Scientist: The target is an Fe-S oxidoreductase from Leucobacter ruminantium, possibly just one domain of it. The site spans a helix and neighbouring loops, and the binder is a nanobody.

Target sequence: MQLGSRWAAGAEPHRAVPPQLHRLIAEQEAAHPDAASWTLTWLEGRPRCALDDLVIVTLDGAGLAIVESESESSEDDWLD

Starting nanobody: EVQLVESGGGLVQAGGSLRLSCVASGIIVSNYRLAWYRQPPGNERDWVATIWGDLLVYADSVKGRFTVSRDNAKNTLYLQMNSLEPEDTATYYCWDALNKIWGQGTLVTVSS

A model of the two together, with the target as the first chain:
């Protein structure tokens, strides 16, 4: 297990967050205005930015930015 | 203390235009992720647009009609609203994502 970096929602993301995730990060912060923090982790070499326990902003296999819900990603114990 | 004060609301006919202002104090608008929300009468507050540096993101319902901008010298965020529809009737709020601060709102009424 590799621990990631955390930053407050609304603050500048950790420098390791790929810029192609910024649009979706902004959209998810807007959709969840009361959310507190983002956590960056890595899964199979792909960055995963989790907003509290609500959603995950990540890259798919083609390198396209996508949003996953925590319930959609948590069935197999993929902990952030 | 962080404060956001919206202004520029009023009554406008459908098809018309209006520009809202959000004057900030306690923060520098260019350094912060700021957003516009709106609350139609009797409904929940809906996101309208976000500005983050040069990144502008809009809700689908307003794309092509609304434009967010800022004037750093006046520490002010703007929402230019064109081609207004009655469904745009709402109280419009400015929001600071980091500090979780809302403005007091400004009412926009679009008549048919």
């Amino acid at each position: 297990m590799q621990l990631g970096s955390r930053w407050a929602a609304g603050a500048e993301p950790h420098r390791a967050v790929p810029p192609q995730l910024h649009r979706l990060i902004a959209e998810q912060e807007a959709a969840h205005p009361d959310a507190a923090s983002w956590t960056l982790t890595w899964l199979e070499g792909r960055p995963r930015c989790a907003l509290d326990d609500l959603v995950i902003v990540t890259l798919d296999g083609a390198g396209l930015a996508i949003v996953e819900s925590e319930s959609e990603s948590s069935e197999d114990d993929w902990l952030d | 203390e962080v404060q956001l004060v919206e202004s520029g609301g009023g009554l406008v006919q459908a098809g018309g235009s209006l520009r809202l202002s959000c004057v900030a104090s306690g923060i520098i608008v260019s350094n912060y992720r700021l957003a516009w929300y709106r609350q139609p009468p009797g409904n929940e507050r809906d996101w309208v647009a976000t500005i983050w540096g040069d990144l502008l993101v809009y809700a689908d319902s307003v794309k092509g009609r609304f434009t967010v901008s800022r004037d750093n010298a006046k520490n002010t965020l703007y929402l230019q609203m064109n081609s207004l529809e009655p469904e745009d009737t709402a109280t419009y709020y400015c929001w600071d994502a980091l500090n979780k601060i809302w403005g007091q709102g400004t009412l926009v009424t679009v008549s048919s």

How do they meet?

Colleague: Every structure and binding outcome here is predicted, with nothing measured. Numbering runs sequentially along each chain, without an antibody scheme. The binder's CDR2 lies against the target helix, around His22 to Glu27, and its framework Tyr37 and Trp47 cover target Ala30. CDR1 reaches target Glu29, while CDR3 meets the target loops around Gly10 and Pro33.

Scientist: What does R33E/L55V do?

Colleague: The modelled interaction gets much weaker. Binder Arg33 forms a salt bridge with target Glu29, and binder Leu55 rests against target His22 and Arg23. The variant has no reliable pose. Glutamate facing glutamate suggests repulsion, although the shorter valine may contribute.

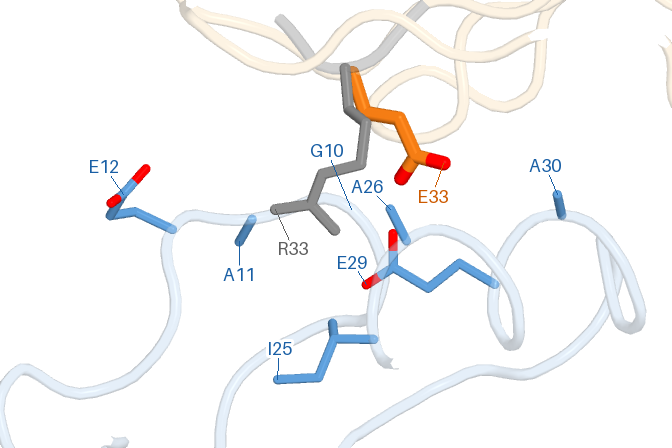
R33E laid onto the earlier pose near target Gly10, Ala11 and Glu29, with the old side chain gray, the new one orange and target residues blue. These views use one predicted model apiece and draw its polar contacts as dashes; the description keeps to bonds found in a majority of the models.

Scientist: And L56V/V57T/L98H?

Colleague: This is expected to be a much weaker binder. Originally, binder Leu56 grazes target Arg23, Val57 meets target Glu27, and Leu98 covers target Gly10 and Ala11. Polar histidine may suit that loop poorly, but the variant cannot be placed confidently, and no mutation is isolated.

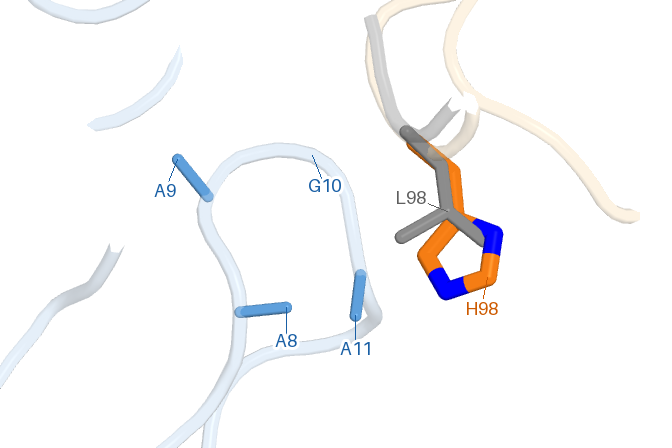
L98H beside target Gly10 and Ala11.

Scientist: What about W52E alone?

Colleague: Predicted binding becomes far weaker. Trp52 in CDR2 spreads across target Pro13, His22, Ile25 and Ala26. Glutamate gives up that broad surface and probably brings negative charge near target Glu29, and no convincing pose emerges.

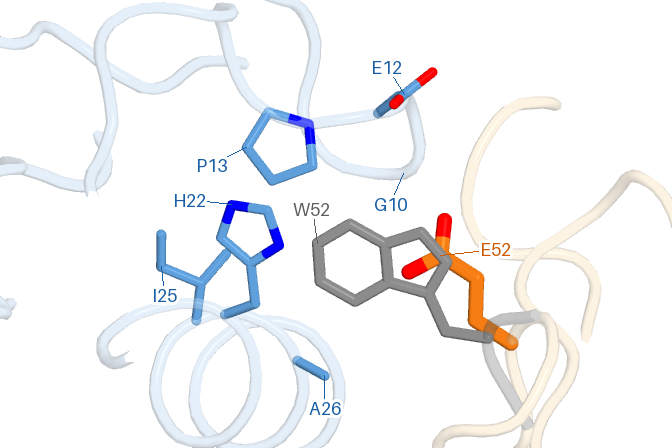
W52E near target Pro13, His22, Ile25 and Ala26.

Scientist: How does L55F/A97R fare?

Colleague: It is much weaker in the model. Binder Leu55 lies against the helix, while Ala97 in CDR3 only brushes target Ala9, Gly10 and Glu29. Either larger replacement might crowd the interface, though there is no dependable pose to show it.

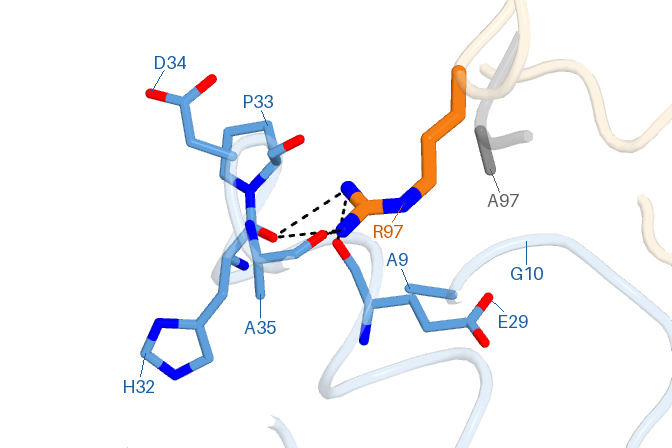
A97R near target Ala9, Gly10 and Glu29.

Scientist: What happens with T50I/W52K?

Colleague: The modelled interaction gets stronger, making this the incumbent. In CDR2, Thr50 hardly reaches the helix, whereas Ile50 sits against target Ala26, Glu27 and Ala30. Binder Lys52 trades aromatic packing for a salt bridge with target Glu29 and a hydrogen bond to target Ala11's backbone. Binder Arg33 loses its own packing and that backbone bond. Positive charge plausibly suits position 52 where negative charge does not, but either mutation could drive the gain.

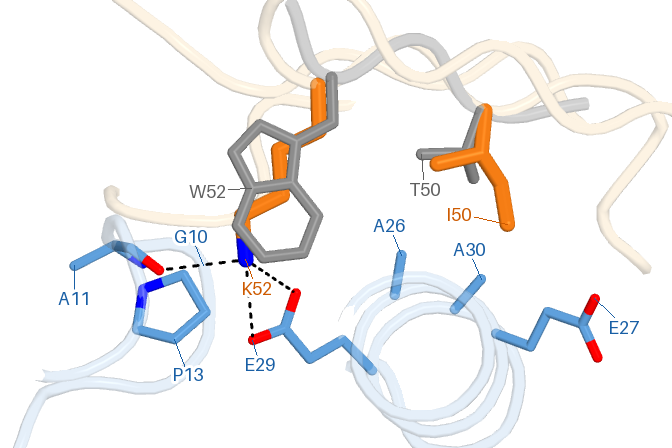
T50I/W52K with target Ala11, Ala26, Glu29 and Ala30.

Scientist: And R33K on that background?

Colleague: It is expected to be a stronger binder and becomes the incumbent. Arg33 in CDR1 now only skims target Gly10. Lysine lies against target Ala26 and forms a salt bridge with target Glu29, so its smaller charged tip may fit better alongside binder Lys52.

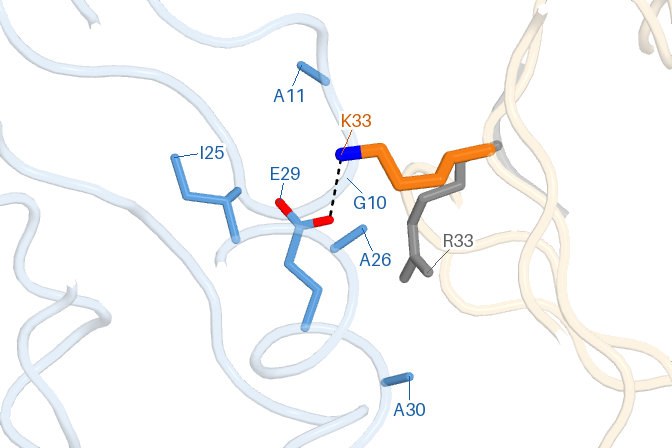
R33K near target Gly10, Ala26 and Glu29.

Scientist: What does L98N change?

Colleague: The predicted interaction gets far weaker. Binder Leu98 covers target Gly10 and Ala11, while asparagine offers a hydrogen bond to that glycine's backbone. The bond apparently cannot repay the lost nonpolar packing.

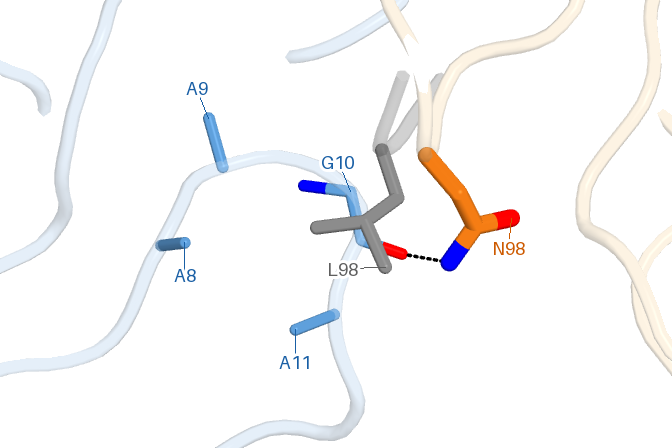
L98N beside target Gly10 and Ala11.

Scientist: And L55F/L98I?

Colleague: A much weaker binder is expected. Binder position 55 shifts from target Arg23 to His22 and Ala26. Binder Ile98 keeps target Gly10 but loses Ala11. Leucine's shape may matter beyond its hydrophobicity, though the phenylalanine could also be responsible.

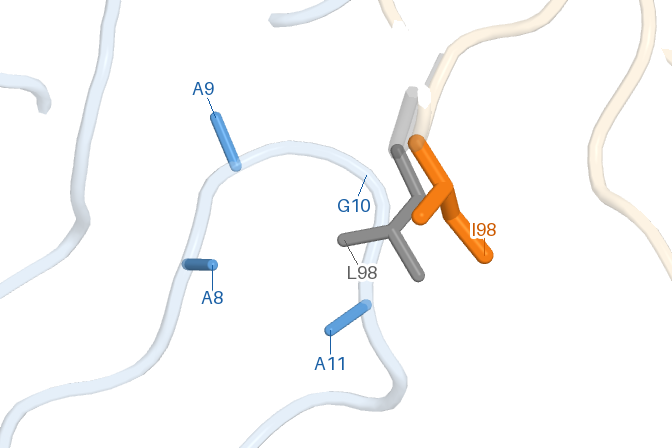
L98I beside target Gly10 and Ala11.

Scientist: How about L55F/V57D/L98K?

Colleague: Modelled binding is far weaker. The incumbent's Leu55 contacts target Arg23, its Val57 target Arg23 and Glu27, and its Leu98 the glycine loop. The variant lacks a credible pose. Aspartate might repel target Glu27, and lysine would put charge on a nonpolar contact.

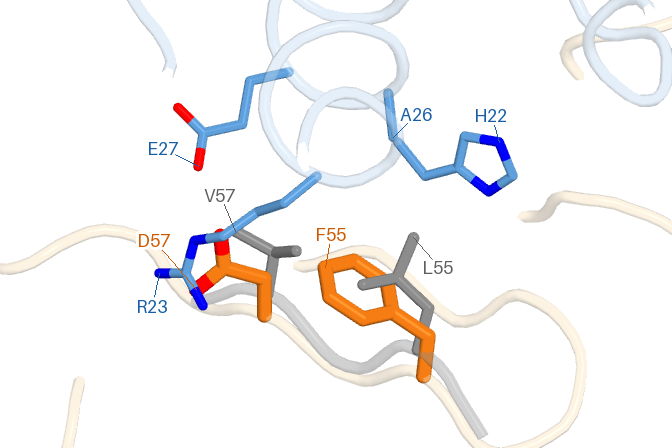
L55F/V57D laid onto the earlier pose near target Arg23 and Glu27.

Scientist: What comes of N31L/K33M/L56M?

Colleague: The modelled interaction gets stronger, and all three mutations carry forward. Binder Met33 gives up the salt bridge but nestles against target Gly10, Ala26 and Glu29, whose charge binder Lys52 still pairs with. Binder position 31 has no steady contact before or after, and 56 still just grazes target Arg23. Elsewhere, binder Tyr32 gains target Ala11 and Glu12, and binder Lys100 adds a hydrogen bond to target Pro33's backbone. Better packing is plausible, but no single mutation earns the credit.

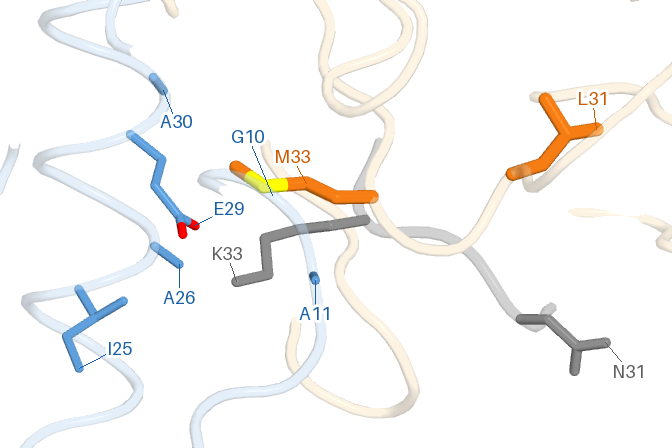
N31L/K33M with target Gly10, Ala26 and Glu29.

Scientist: And V57W/K100W?

Colleague: That variant is expected to be a far weaker binder. Binder Val57 fits against target Arg23 and Glu27, and Lys100 in CDR3 hydrogen-bonds to the backbone of target Pro33 and Ala35. Two tryptophans leave no trustworthy pose, perhaps through crowding or loss of those bonds.

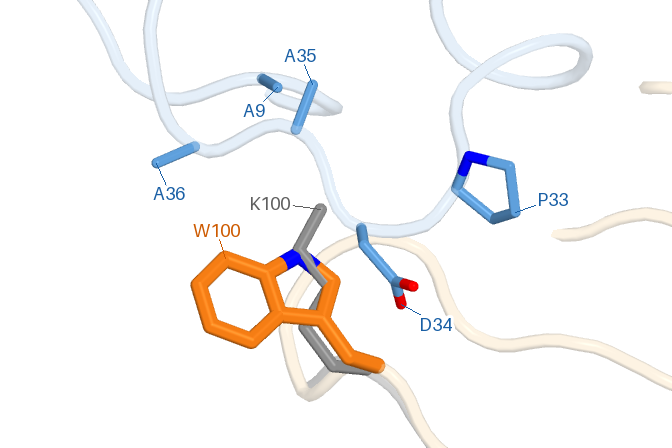
K100W laid onto the earlier pose near target Pro33 and Ala35.

Scientist: What does Y32S/V57T do?

Colleague: Predicted binding is about the same, so the incumbent stays. Binder Ser32 loses tyrosine's contacts with target Ala11 and Glu12. Binder Thr57 keeps valine's packing and adds hydrogen bonds to target Arg23 and Glu27. With some new packing elsewhere, gains and losses may cancel.

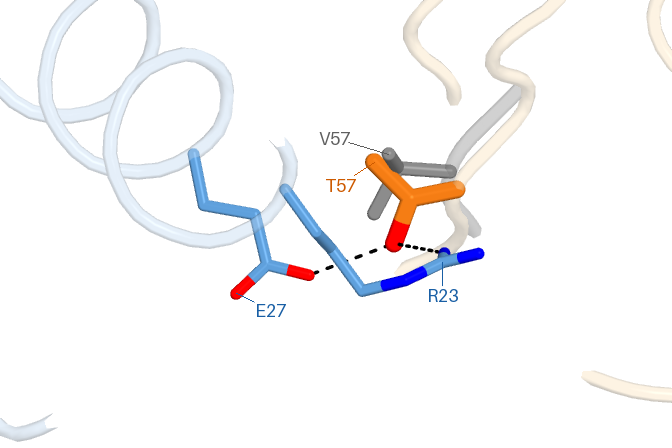
V57T with target Arg23 and Glu27.

Scientist: And M33P?

Colleague: The modelled interaction gets weaker. Proline keeps target Gly10 but loses methionine's reach to target Ala26 and Glu29. Neighbouring binder Tyr32 also loses its packing, possibly because proline constrains the CDR1 backbone.

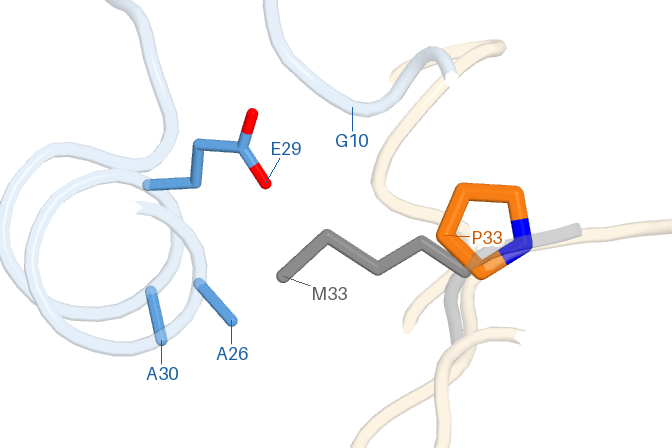
M33P near target Gly10, Ala26 and Glu29.

Scientist: How does Y32V/L55Y/A97I compare?

Colleague: It is expected to bind much more weakly. Binder Tyr55 firms up slight contacts with target Arg23 and Ala26, as binder Ile97 does with target Gly10. However, binder Val32 has no steady contact, and binder Met33 loses that glycine. Added bulk may disturb the existing fit.

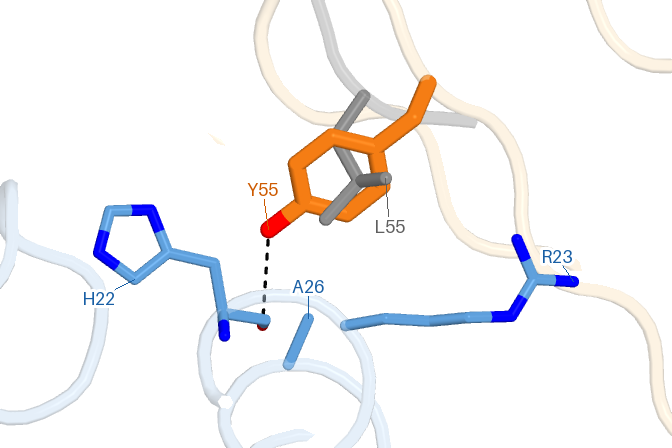
L55Y near target His22, Arg23 and Ala26.

Scientist: What about Y32I/V57A/A97E?

Colleague: Much weaker binding is predicted. Binder Ile32 and Ala57 make only glancing contacts where their predecessors sit snugly. Binder Glu97 presses against target Ala9, Gly10 and Glu29, where like charges may repel. Contacts also shift elsewhere, including binder Trp102 leaving target Pro33, so the cause is uncertain.

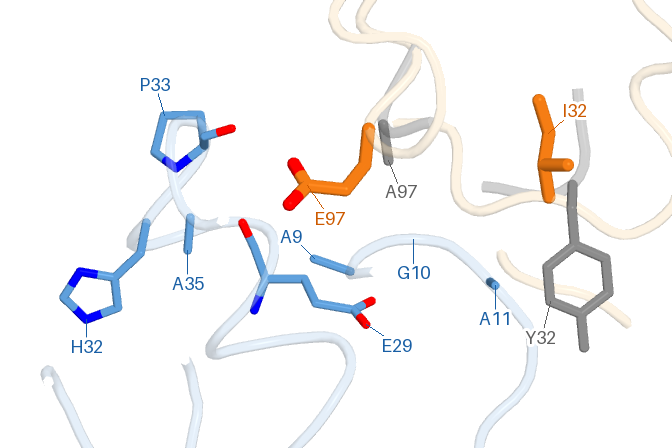
Y32I/A97E with target Ala9, Gly10, Ala11 and Glu29.

Scientist: And I50T/K52Y/M56T?

Colleague: The modelled interaction gets far weaker. Binder Met56 is peripheral, but Ile50 covers target Ala26 and Ala30, and Lys52 links target Ala11 and Glu29. No reliable pose remains, plausibly because the variant removes both nonpolar surface and the remaining salt bridge.

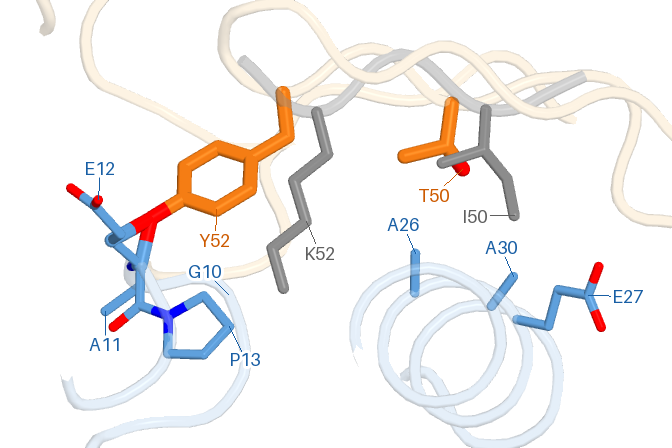
I50T/K52Y near target Ala11, Ala26 and Ala30.

Scientist: What does Y32F do?

Colleague: Expected binding is essentially unchanged, and the incumbent stays. Phenylalanine meets target Ala11 and Glu12 as tyrosine does, suggesting the hydroxyl adds little.

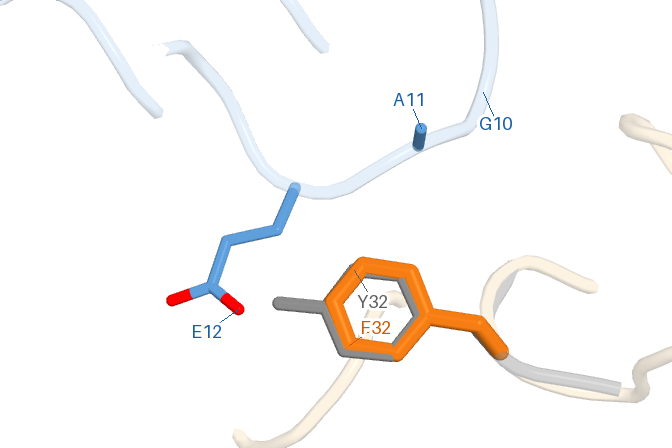
Y32F beside target Ala11 and Glu12.

Scientist: And I50M/L98Y?

Colleague: This is expected to be a much weaker binder. Binder Met50 keeps target Ala26 but loses Ala30, and binder Tyr98 has none of leucine's steady contact with the glycine loop. CDR1 gains backbone hydrogen bonds to target Gly10 and Glu12, apparently too little to offset these and other losses.

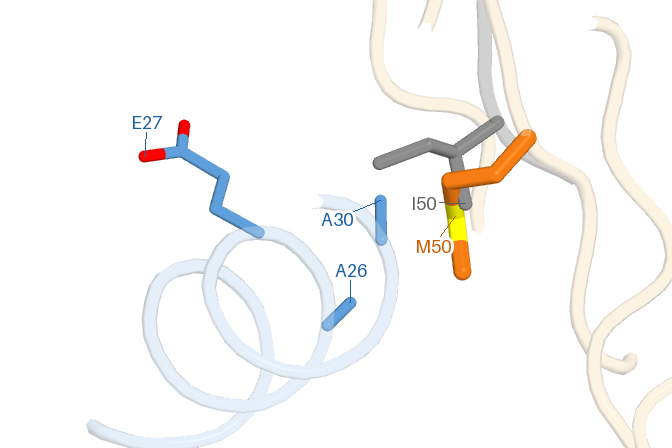
I50M near target Ala26, Glu27 and Ala30.

Scientist: Which design is best overall?

Colleague: The one carrying N31L/R33M/T50I/W52K/L56M relative to the start. It is expected to be a far stronger binder than the original, and its interface is confidently predicted.

Final nanobody: EVQLVESGGGLVQAGGSLRLSCVASGIIVSLYMLAWYRQPPGNERDWVAIIKGDLMVYADSVKGRFTVSRDNAKNTLYLQMNSLEPEDTATYYCWDALNKIWGQGTLVTVSS

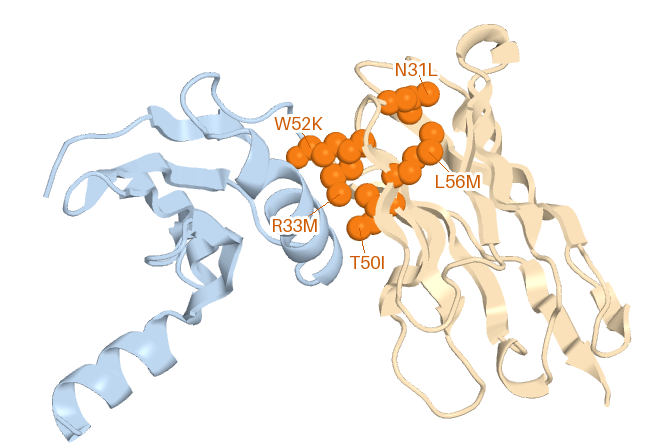
The final complex, with the target pale blue, the binder pale orange and side chains that differ from the start as orange spheres.

Scientist: What does this target want from a binder?

Colleague: The predictions favor well-fitted nonpolar side chains around one charge pair. Binder Lys52 pairs with target Glu29, Ile50 covers the helix's alanines, Met33 spans helix and loop, and Leu98 covers target Gly10 and Ala11. The binder's Tyr37, Trp47, Trp95 and Trp102 contact target Ala30 or Pro33, though no variant probes them, and its Lys100 bonds to the nearby target backbone. Binder position 57 accepts valine or, alongside Ser32, threonine, and position 32 also accepts phenylalanine.

The predictions disfavor glutamate at binder position 52, proline at 33 and asparagine at 98, and every variant replacing Leu98 fares poorly. Other acids near target Glu27 or Glu29, and extra bulk at binder positions 55, 57, 97 or 100, also look unfavorable, although that evidence comes only from combined mutations.